The target was a bacterial helix-turn-helix transcriptional regulator: MRYEIGPRLRHFRRLRGMSQKELAARIGVSSGRVSNWEQGINRPDADVLAALCRALCVSADELLDVRLNRDDLSEEERQLIARYRSRPSMQPAVRILLGMGRPEDGADAPAGRVRAADGADGP

The starting binder was a nanobody (VHH): QVQLVESGGGSVQAGGSLRLSCAASGSISRIYFMGWYRQAPGKQRELVAAITSDGMTLYADFVKGRFTISRDNAKNTVYLQMNSLKPEDTAVYYCKALAEDEENPDEDVTYWGQGTQVTVSS

Backbone model:
Amino acid sequence: MRYEIGPRLRHFRRLRGMSQKELAARIGVSSGRVSNWEQGINRPDADVLAALCRALCVSADELLDVRLNRDDLSEEERQLIARYRSRPSMQPAVRILLGMGRPEDGADAPAGRVRAADGADGP
Amino acid sequence: QVQLVESGGGSVQAGGSLRLSCAASGSISRIYFMGWYRQAPGKQRELVAAITSDGMTLYADFVKGRFTISRDNAKNTVYLQMNSLKPEDTAVYYCKALAEDEENPDEDVTYWGQGTQVTVSS
Repeated sequence: MRYEIGPRLRHFRRLRGMSQKELAARIGVSSGRVSNWEQGINRPDADVLAALCRALCVSADELLDVRLNRDDLSEEERQLIARYRSRPSMQPAVRILLGMGRPEDGADAPAGRVRAADGADGP
Repeated sequence: QVQLVESGGGSVQAGGSLRLSCAASGSISRIYFMGWYRQAPGKQRELVAAITSDGMTLYADFVKGRFTISRDNAKNTVYLQMNSLKPEDTAVYYCKALAEDEENPDEDVTYWGQGTQVTVSS
């Protein structure tokens, strides 16, 4: 079975709540071109793929369904990362739970508790 | 055809809360995306939050955790809970839906509600 980018393009466009006309306007093409790509009549040029990824907020490997990285995350791992990012207040506790310490702050950053943030020491 | 009716707008003090509702009626089975957009005077309409038919949610960066979108499938209604409101949230809030065209599923149909005013006083 031949790979078809059209259904994946449609899928990601729909997830972002864009009509074909809206996506076309975002990337500077006619809506007929987007419709043709999604129906499999034509395929997007390589230089347009970068614009599509930006407009749809997807990576090229997700859009093209290509997995070349042996470090691929499982679905559970992706959900874990997403939840970690969405809950900044929990991040310190998660880091402690996982044993993920930062290097000592004194090695590469001044003590942040009473730094010259106010600039009073300038003169 | 799909009709969208917004409600829940109004005036509140800064730090307050409002809950917007968008009820969809008509040919609703083909809706795959519903969301809230806002437009302040002299500004372009911008996405606030959205939810897809598979339950994935999207939020604009300026939301910063203050708003929550949810959906009641039994009522075909999407809600926007807005907390910690700021004067810069003052705008007309519009509901948007995207659906497949009934006769040609390869085409999209866009629906907009009439808008509901949200005013946040300092």

The site centred on target R13 to E22, where a helix ends, turns through the G17, M18 and S19 loop, and gives way to another helix. Target R10, H11, S35 and Q39 lay around it. Numbering runs sequentially along each chain, without an antibody scheme.

At the start, binder Y32 and F33 in CDR1 rested against target R14, R16 and G17, while T52 and M56 in CDR2 covered target L15. In CDR3, L98 lay across the target loop, and K96, E100, D106 and D108 formed salt bridges with target E22, R14, R10 and R13, respectively. All structures and binding effects here came from computation rather than measurement.

## Round 1: M56Y/D106H

What M56Y/D106H did, basically, was boost predicted binding, and it became the reference. Binder Y56 covered target L15 as methionine had. H106 gave up the aspartate's salt bridge to target R10 but kept its backbone hydrogen bond to Q20 and its contact with Q39. The pose shifted, and binder E100 picked up R10 while losing its packing against R14. That handover may have offset the lost charge, though neither edit could be credited alone.

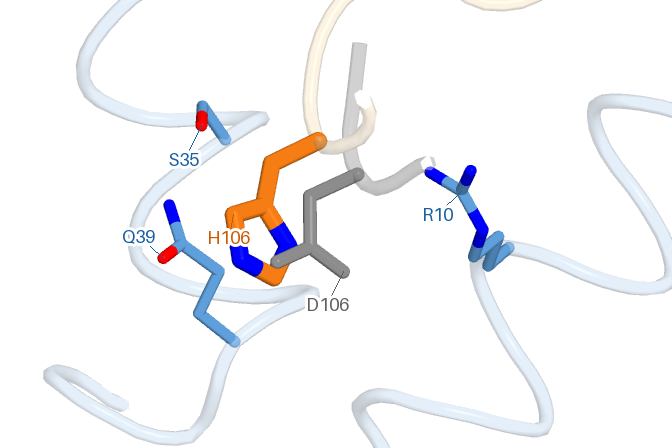
D106H near target R10, S35 and Q39, with the old side chain gray, the new one orange and target residues blue. Only one of the repeated predictions is pictured each time, with dashes for its possible hydrogen bonds; the text follows the consensus of the predictions, so the two can differ.

## Round 2: Y32T/L98R

Y32T/L98R on the target: probable severe impairment. Binder Y32 had been hydrogen-bonded to target R13 and lying against R14, and L98 had covered G17, M18 and S19. The variant could not be placed reliably, so its contacts were unknown. Arginine plausibly fitted poorly where leucine had sat snugly beside a basic helix. The reference stayed.

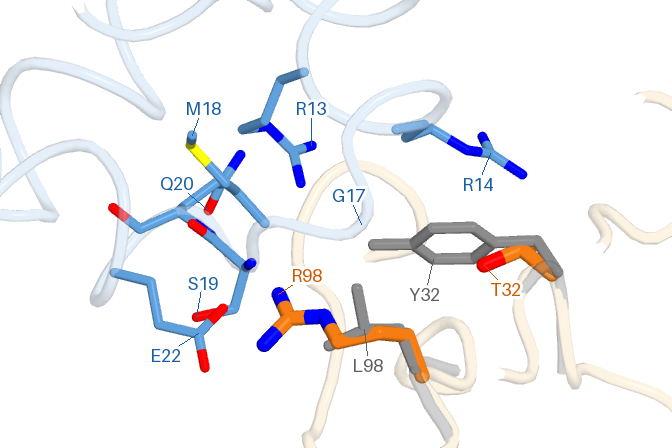
Y32T/L98R laid onto the earlier pose, near target R13, R14 and G17 to Q20.

## Round 3: Y32N/E100R

The predicted effect of Y32N/E100R was that binding got much stronger, and this became the reference. Binder N32 still leaned on target R14 but lost the hydrogen bond to R13. R100 abandoned the salt bridges to R10 and R14 and found no lasting partner.

The gains came elsewhere. Binder T52 settled against target L15, E107 hydrogen-bonded to S35, and D108 added a salt bridge to R14, although it let go of S19 and of its side-chain bond to the Q20 backbone. Removing E100 may have freed R14 for D108, but the edits were not separated.

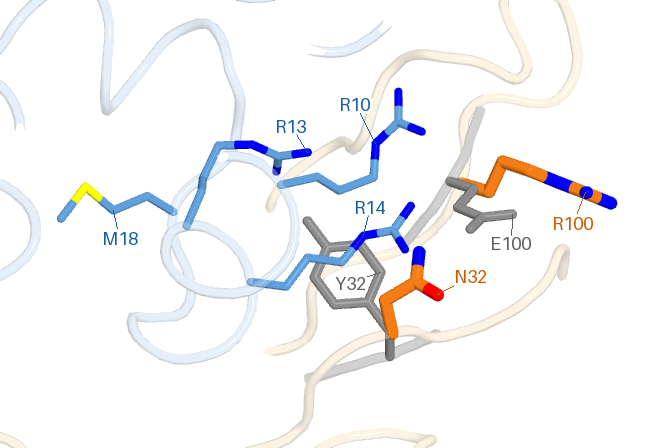
Y32N/E100R with target R10, R13, R14 and M18.

## Round 4: F33Y/D108R

What F33Y/D108R did was sharply reduce predicted binding, leaving no trustworthy pose and the reference unchanged. Binder F33 had rested on target L15 and G17. D108 had bridged R13 and R14, with its backbone bonded to Q20. Reversing its charge between those arginines seemed a likelier culprit than the added hydroxyl at 33.

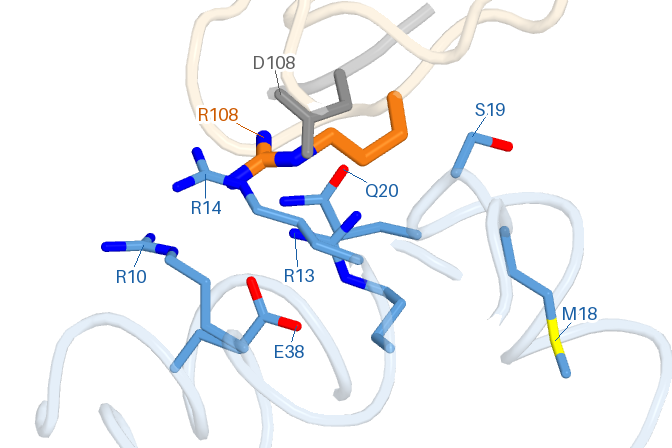
D108R laid onto the earlier pose, among target residues including R13, R14 and Q20.

## Round 5: Y56W/T110N

Y56W/T110N on the target: probable impairment, so it was dropped. Binder Y56 had lain against target H11 and L15, whereas the bulkier tryptophan held no consistent contact. In CDR3, N110 preserved threonine's hydrogen bond to target E22 but not its packing. Either loss of close fit could have accounted for the decline.

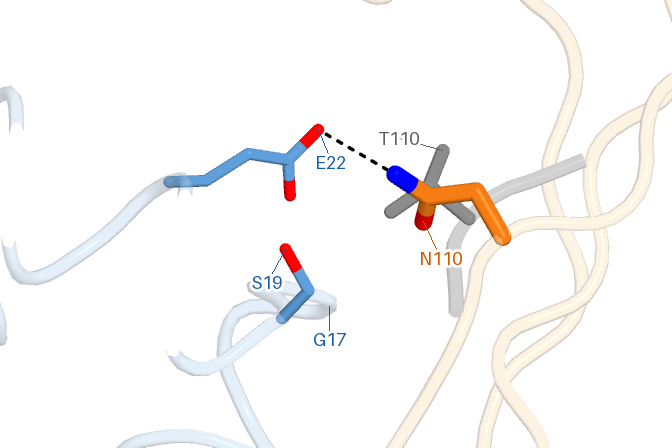
T110N beside target G17, S19 and E22.

## Round 6: F33W/L58K

The predicted effect of F33W/L58K was that binding got much weaker, and the reference stood. Binder W33 hydrogen-bonded to the target L15 backbone and lay against R16 and G17. In CDR2, L58 had only grazed L15 and R16, and lysine now put a positive charge near that arginine. The pose moved, breaking binder T52's contact with L15 and E107's bond to S35. Repulsion and the larger ring may both have contributed.

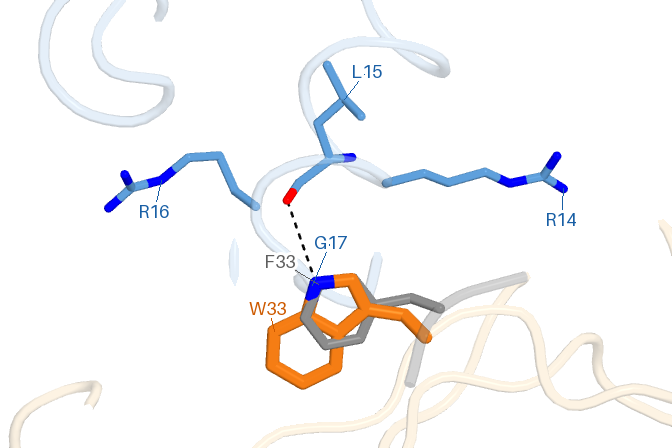
F33W against target R14, L15, R16 and G17.

## Round 7: K96I/T110R

What K96I/T110R did, in the model, was greatly reduce binding, and it was discarded without a dependable pose. Binder K96 had paired with target E22 and hydrogen-bonded to the G17 backbone, neither of which an isoleucine side chain can do. T110 had also held E22. Arginine there offered a replacement charge, but perhaps not in a usable position.

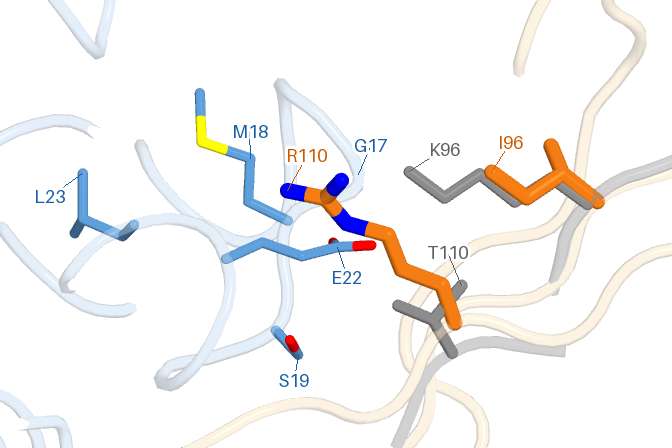
K96I/T110R laid onto the earlier pose, near target G17, S19 and E22.

## Round 8: L58F/D108V

L58F/D108V on the target: probable heavy impairment, with no credible placement, so the reference held. Binder L58 had made only glancing contact with target L15 and R16. Valine at 108 could not pair with R13 and R14, suggesting that simply removing the acid was costly, although phenylalanine might also have crowded the edge.

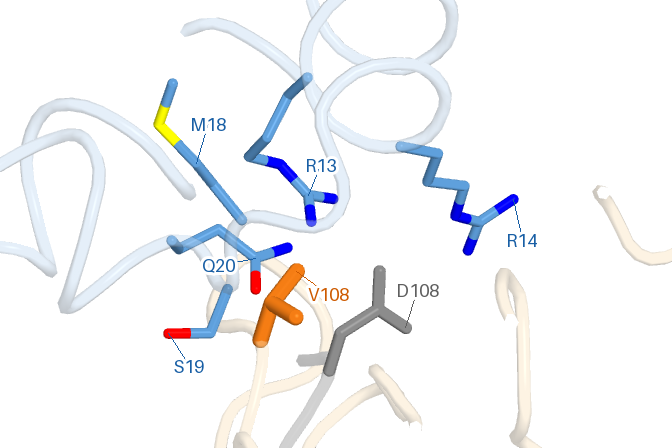
D108V laid onto the earlier pose, near target R13, R14 and M18 to Q20.

## Round 9: K96L/H106R

The expected effect of K96L/H106R was that binding got far weaker. Its pose was unresolved, and it was not kept. Leucine again removed the binder amine that had engaged target G17 and E22. Binder H106 had sat against Q39 with its backbone bonded to Q20, and arginine there may have brought unwelcome charge toward target R10.

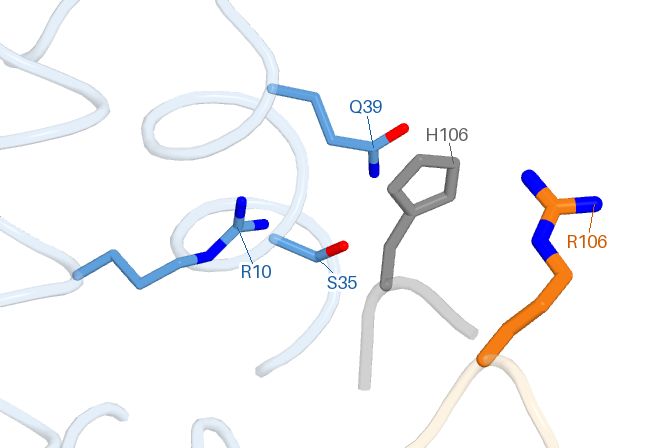
H106R laid onto the earlier pose, with target R10, S35 and Q39.

## Round 10: Y56Q/L98R

What Y56Q/L98R did was cut predicted binding drastically, with no reliable complex and no change of reference. Glutamine removed the binder ring that had covered target H11 and L15. L98 by now touched R14 as well as G17 to S19. A second collapse involving L98R, with a different partner edit, strengthened the suspicion against arginine there.

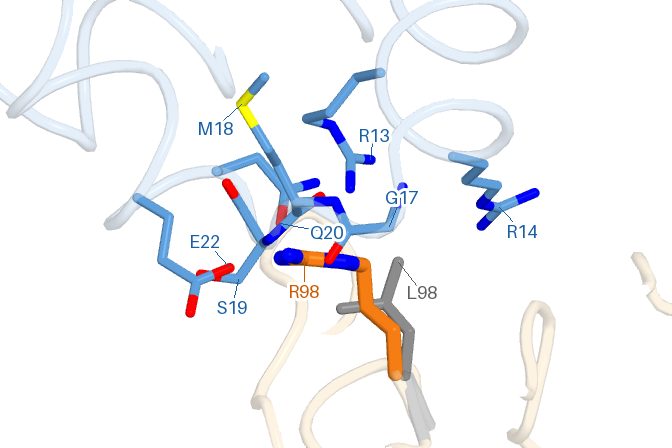
L98R laid onto the earlier pose, near target R13, R14 and G17 to Q20.

## Round 11: D54E/A99I

D54E/A99I on the target: probable improvement, and the new reference. Neither binder D54 in CDR2 nor A99 in CDR3 had made persistent contact. E54 just brushed target R14, and I99 remained unengaged. The longer acid may have felt the arginine's charge, or isoleucine may have steadied the loop, but the contacts did not really explain the gain.

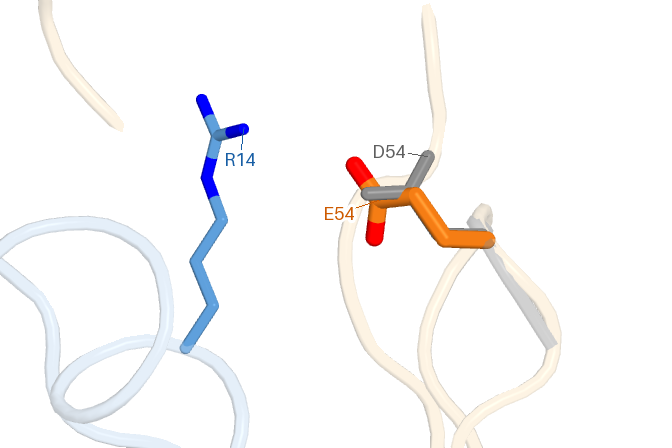
D54E near target R14, with the old binder laid onto the new pose.

## Round 12: Y59R/D108Y

The computed effect of Y59R/D108Y was a steep fall in binding, and the variant, lacking a convincing pose, was set aside. Binder Y59 in CDR2 had no regular target contact to lose. Suspicion therefore fell on 108, where a neutral ring replaced the compact carboxylate between target R13 and R14.

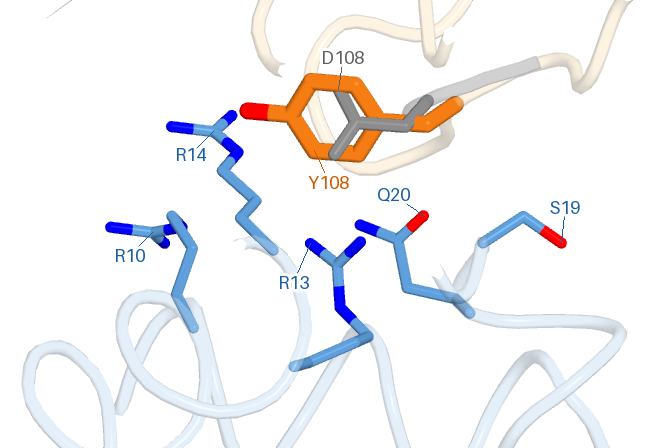
D108Y laid onto the earlier pose, near target R10, R13, R14, S19 and Q20.

## Round 13: N32I/H106D

What N32I/H106D did, basically, was leave predicted binding about as it was, so the reference remained. Binder I32 lay against target R14 as asparagine had. D106 kept the Q20 and Q39 contacts and added a backbone hydrogen bond to R10, without recovering the original salt bridge. In the shifted pose, binder F33 gained R16 and Y56 gained L15, while L58 lost R16. Both edited positions appeared tolerant, unless opposing effects cancelled.

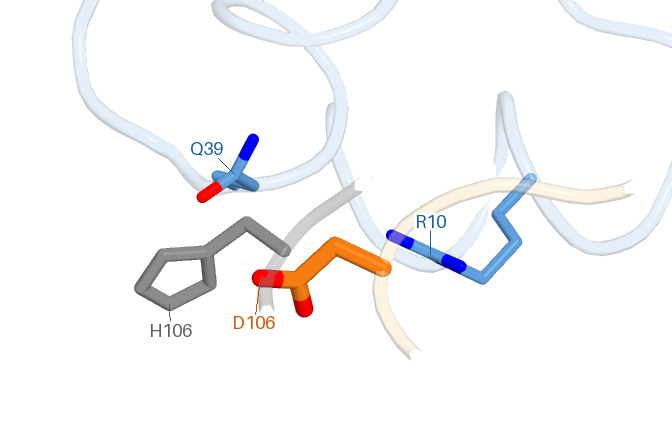
H106D with target R10 and Q39.

## Round 14: L98Y/D108W

L98Y/D108W on the target: probable major impairment, and it was not carried forward. No pose could be trusted. Binder L98 and D108 had both gripped target R14 and the stretch just after it. Large aromatics presumably crowded that space, and tryptophan also removed the charge facing R13 and R14.

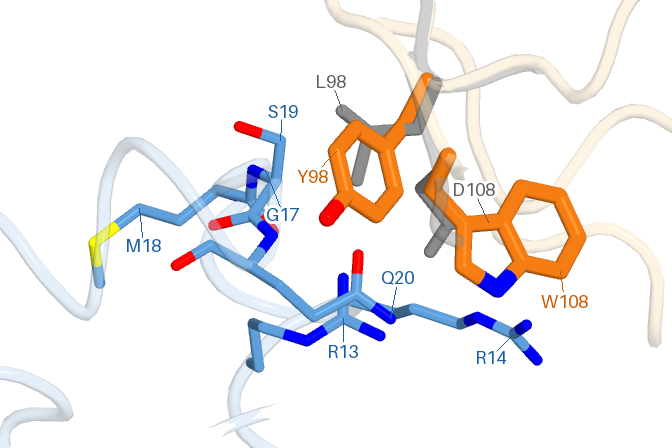
L98Y/D108W laid onto the earlier pose, near target R13, R14 and G17 to Q20.

## Round 15: N32S/Y56L

The modelled effect of N32S/Y56L was that binding got weaker, so the reference was kept. Binder S32 stayed against target R14 and even added a hydrogen bond to it. L56, however, touched L15 instead of H11, which tyrosine had covered, and binder L58 lost R16. Poorer CDR2 packing may have outweighed the new bond.

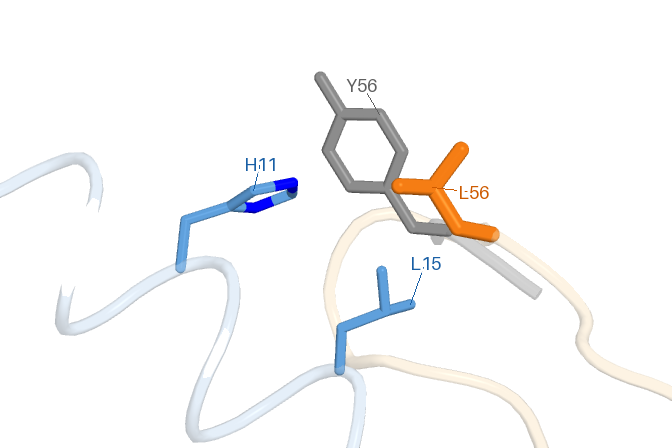
Y56L beside target H11 and L15.

## Round 16: Y59L/D108W

What Y59L/D108W did was reduce predicted binding severely, again leaving the pose undetermined and the reference in place. Binder Y59 had not been holding the target, while D108 had been paired with R13 and R14. Losing that pairing was the simplest explanation, although a structural role for Y59 could not be excluded.

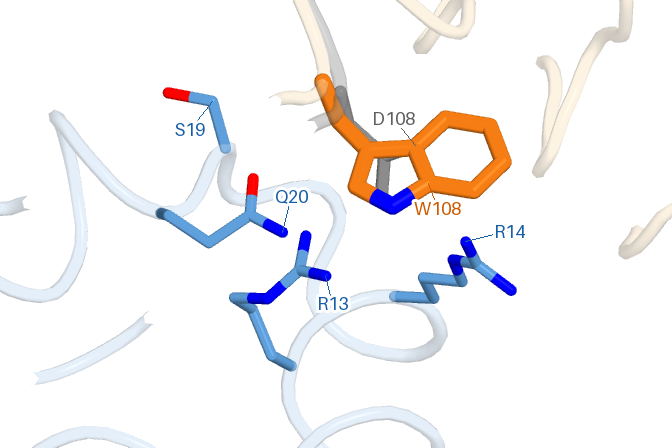
D108W laid onto the earlier pose, near target R13, R14, S19 and Q20.

## The resulting design

The best design came from round 11 and carried Y32N/D54E/M56Y/A99I/E100R/D106H. It had a confidently modelled interface and was predicted to bind much better than the start.

Its sequence was: QVQLVESGGGSVQAGGSLRLSCAASGSISRINFMGWYRQAPGKQRELVAAITSEGYTLYADFVKGRFTISRDNAKNTVYLQMNSLKPEDTAVYYCKALIRDEENPHEDVTYWGQGTQVTVSS

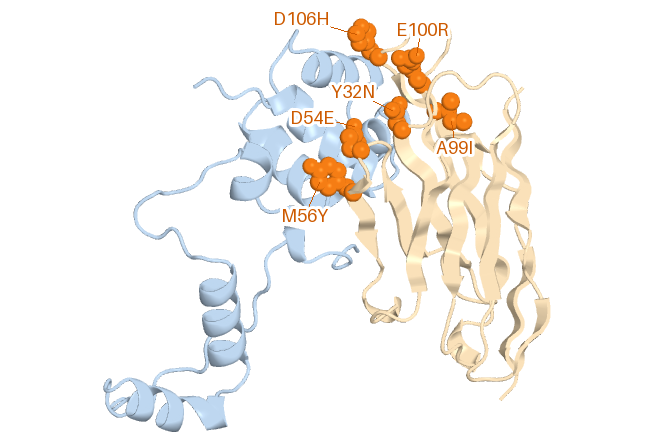
The final complex, with the target pale blue, the binder pale orange and side chains that differ from the start as orange spheres.

The predictions favored a CDR3 with a small acid at 108 facing target R13 and R14, lysine at 96 engaging G17 and E22, and leucine at 98 across the loop. Every variant that replaced one of these fared far worse, though always with a second edit present. Binder T110 supported the hold on E22, and E107 reached S35.

Around target H11, L15 and R16, the models preferred moderate bulk, with binder F33, T52, Y56 and L58. Position 32 needed no large ring to rest on R14, and 106 accepted histidine or aspartate, bonding to Q20 through its backbone. The things to avoid appeared to be positive charge at 58, 98 or 108, hydrophobic replacements for K96 or D108, and tryptophan at 33 or 56. Positive charge was not penalized everywhere, since the best design had arginine at 100, where it made no sustained contact with the target.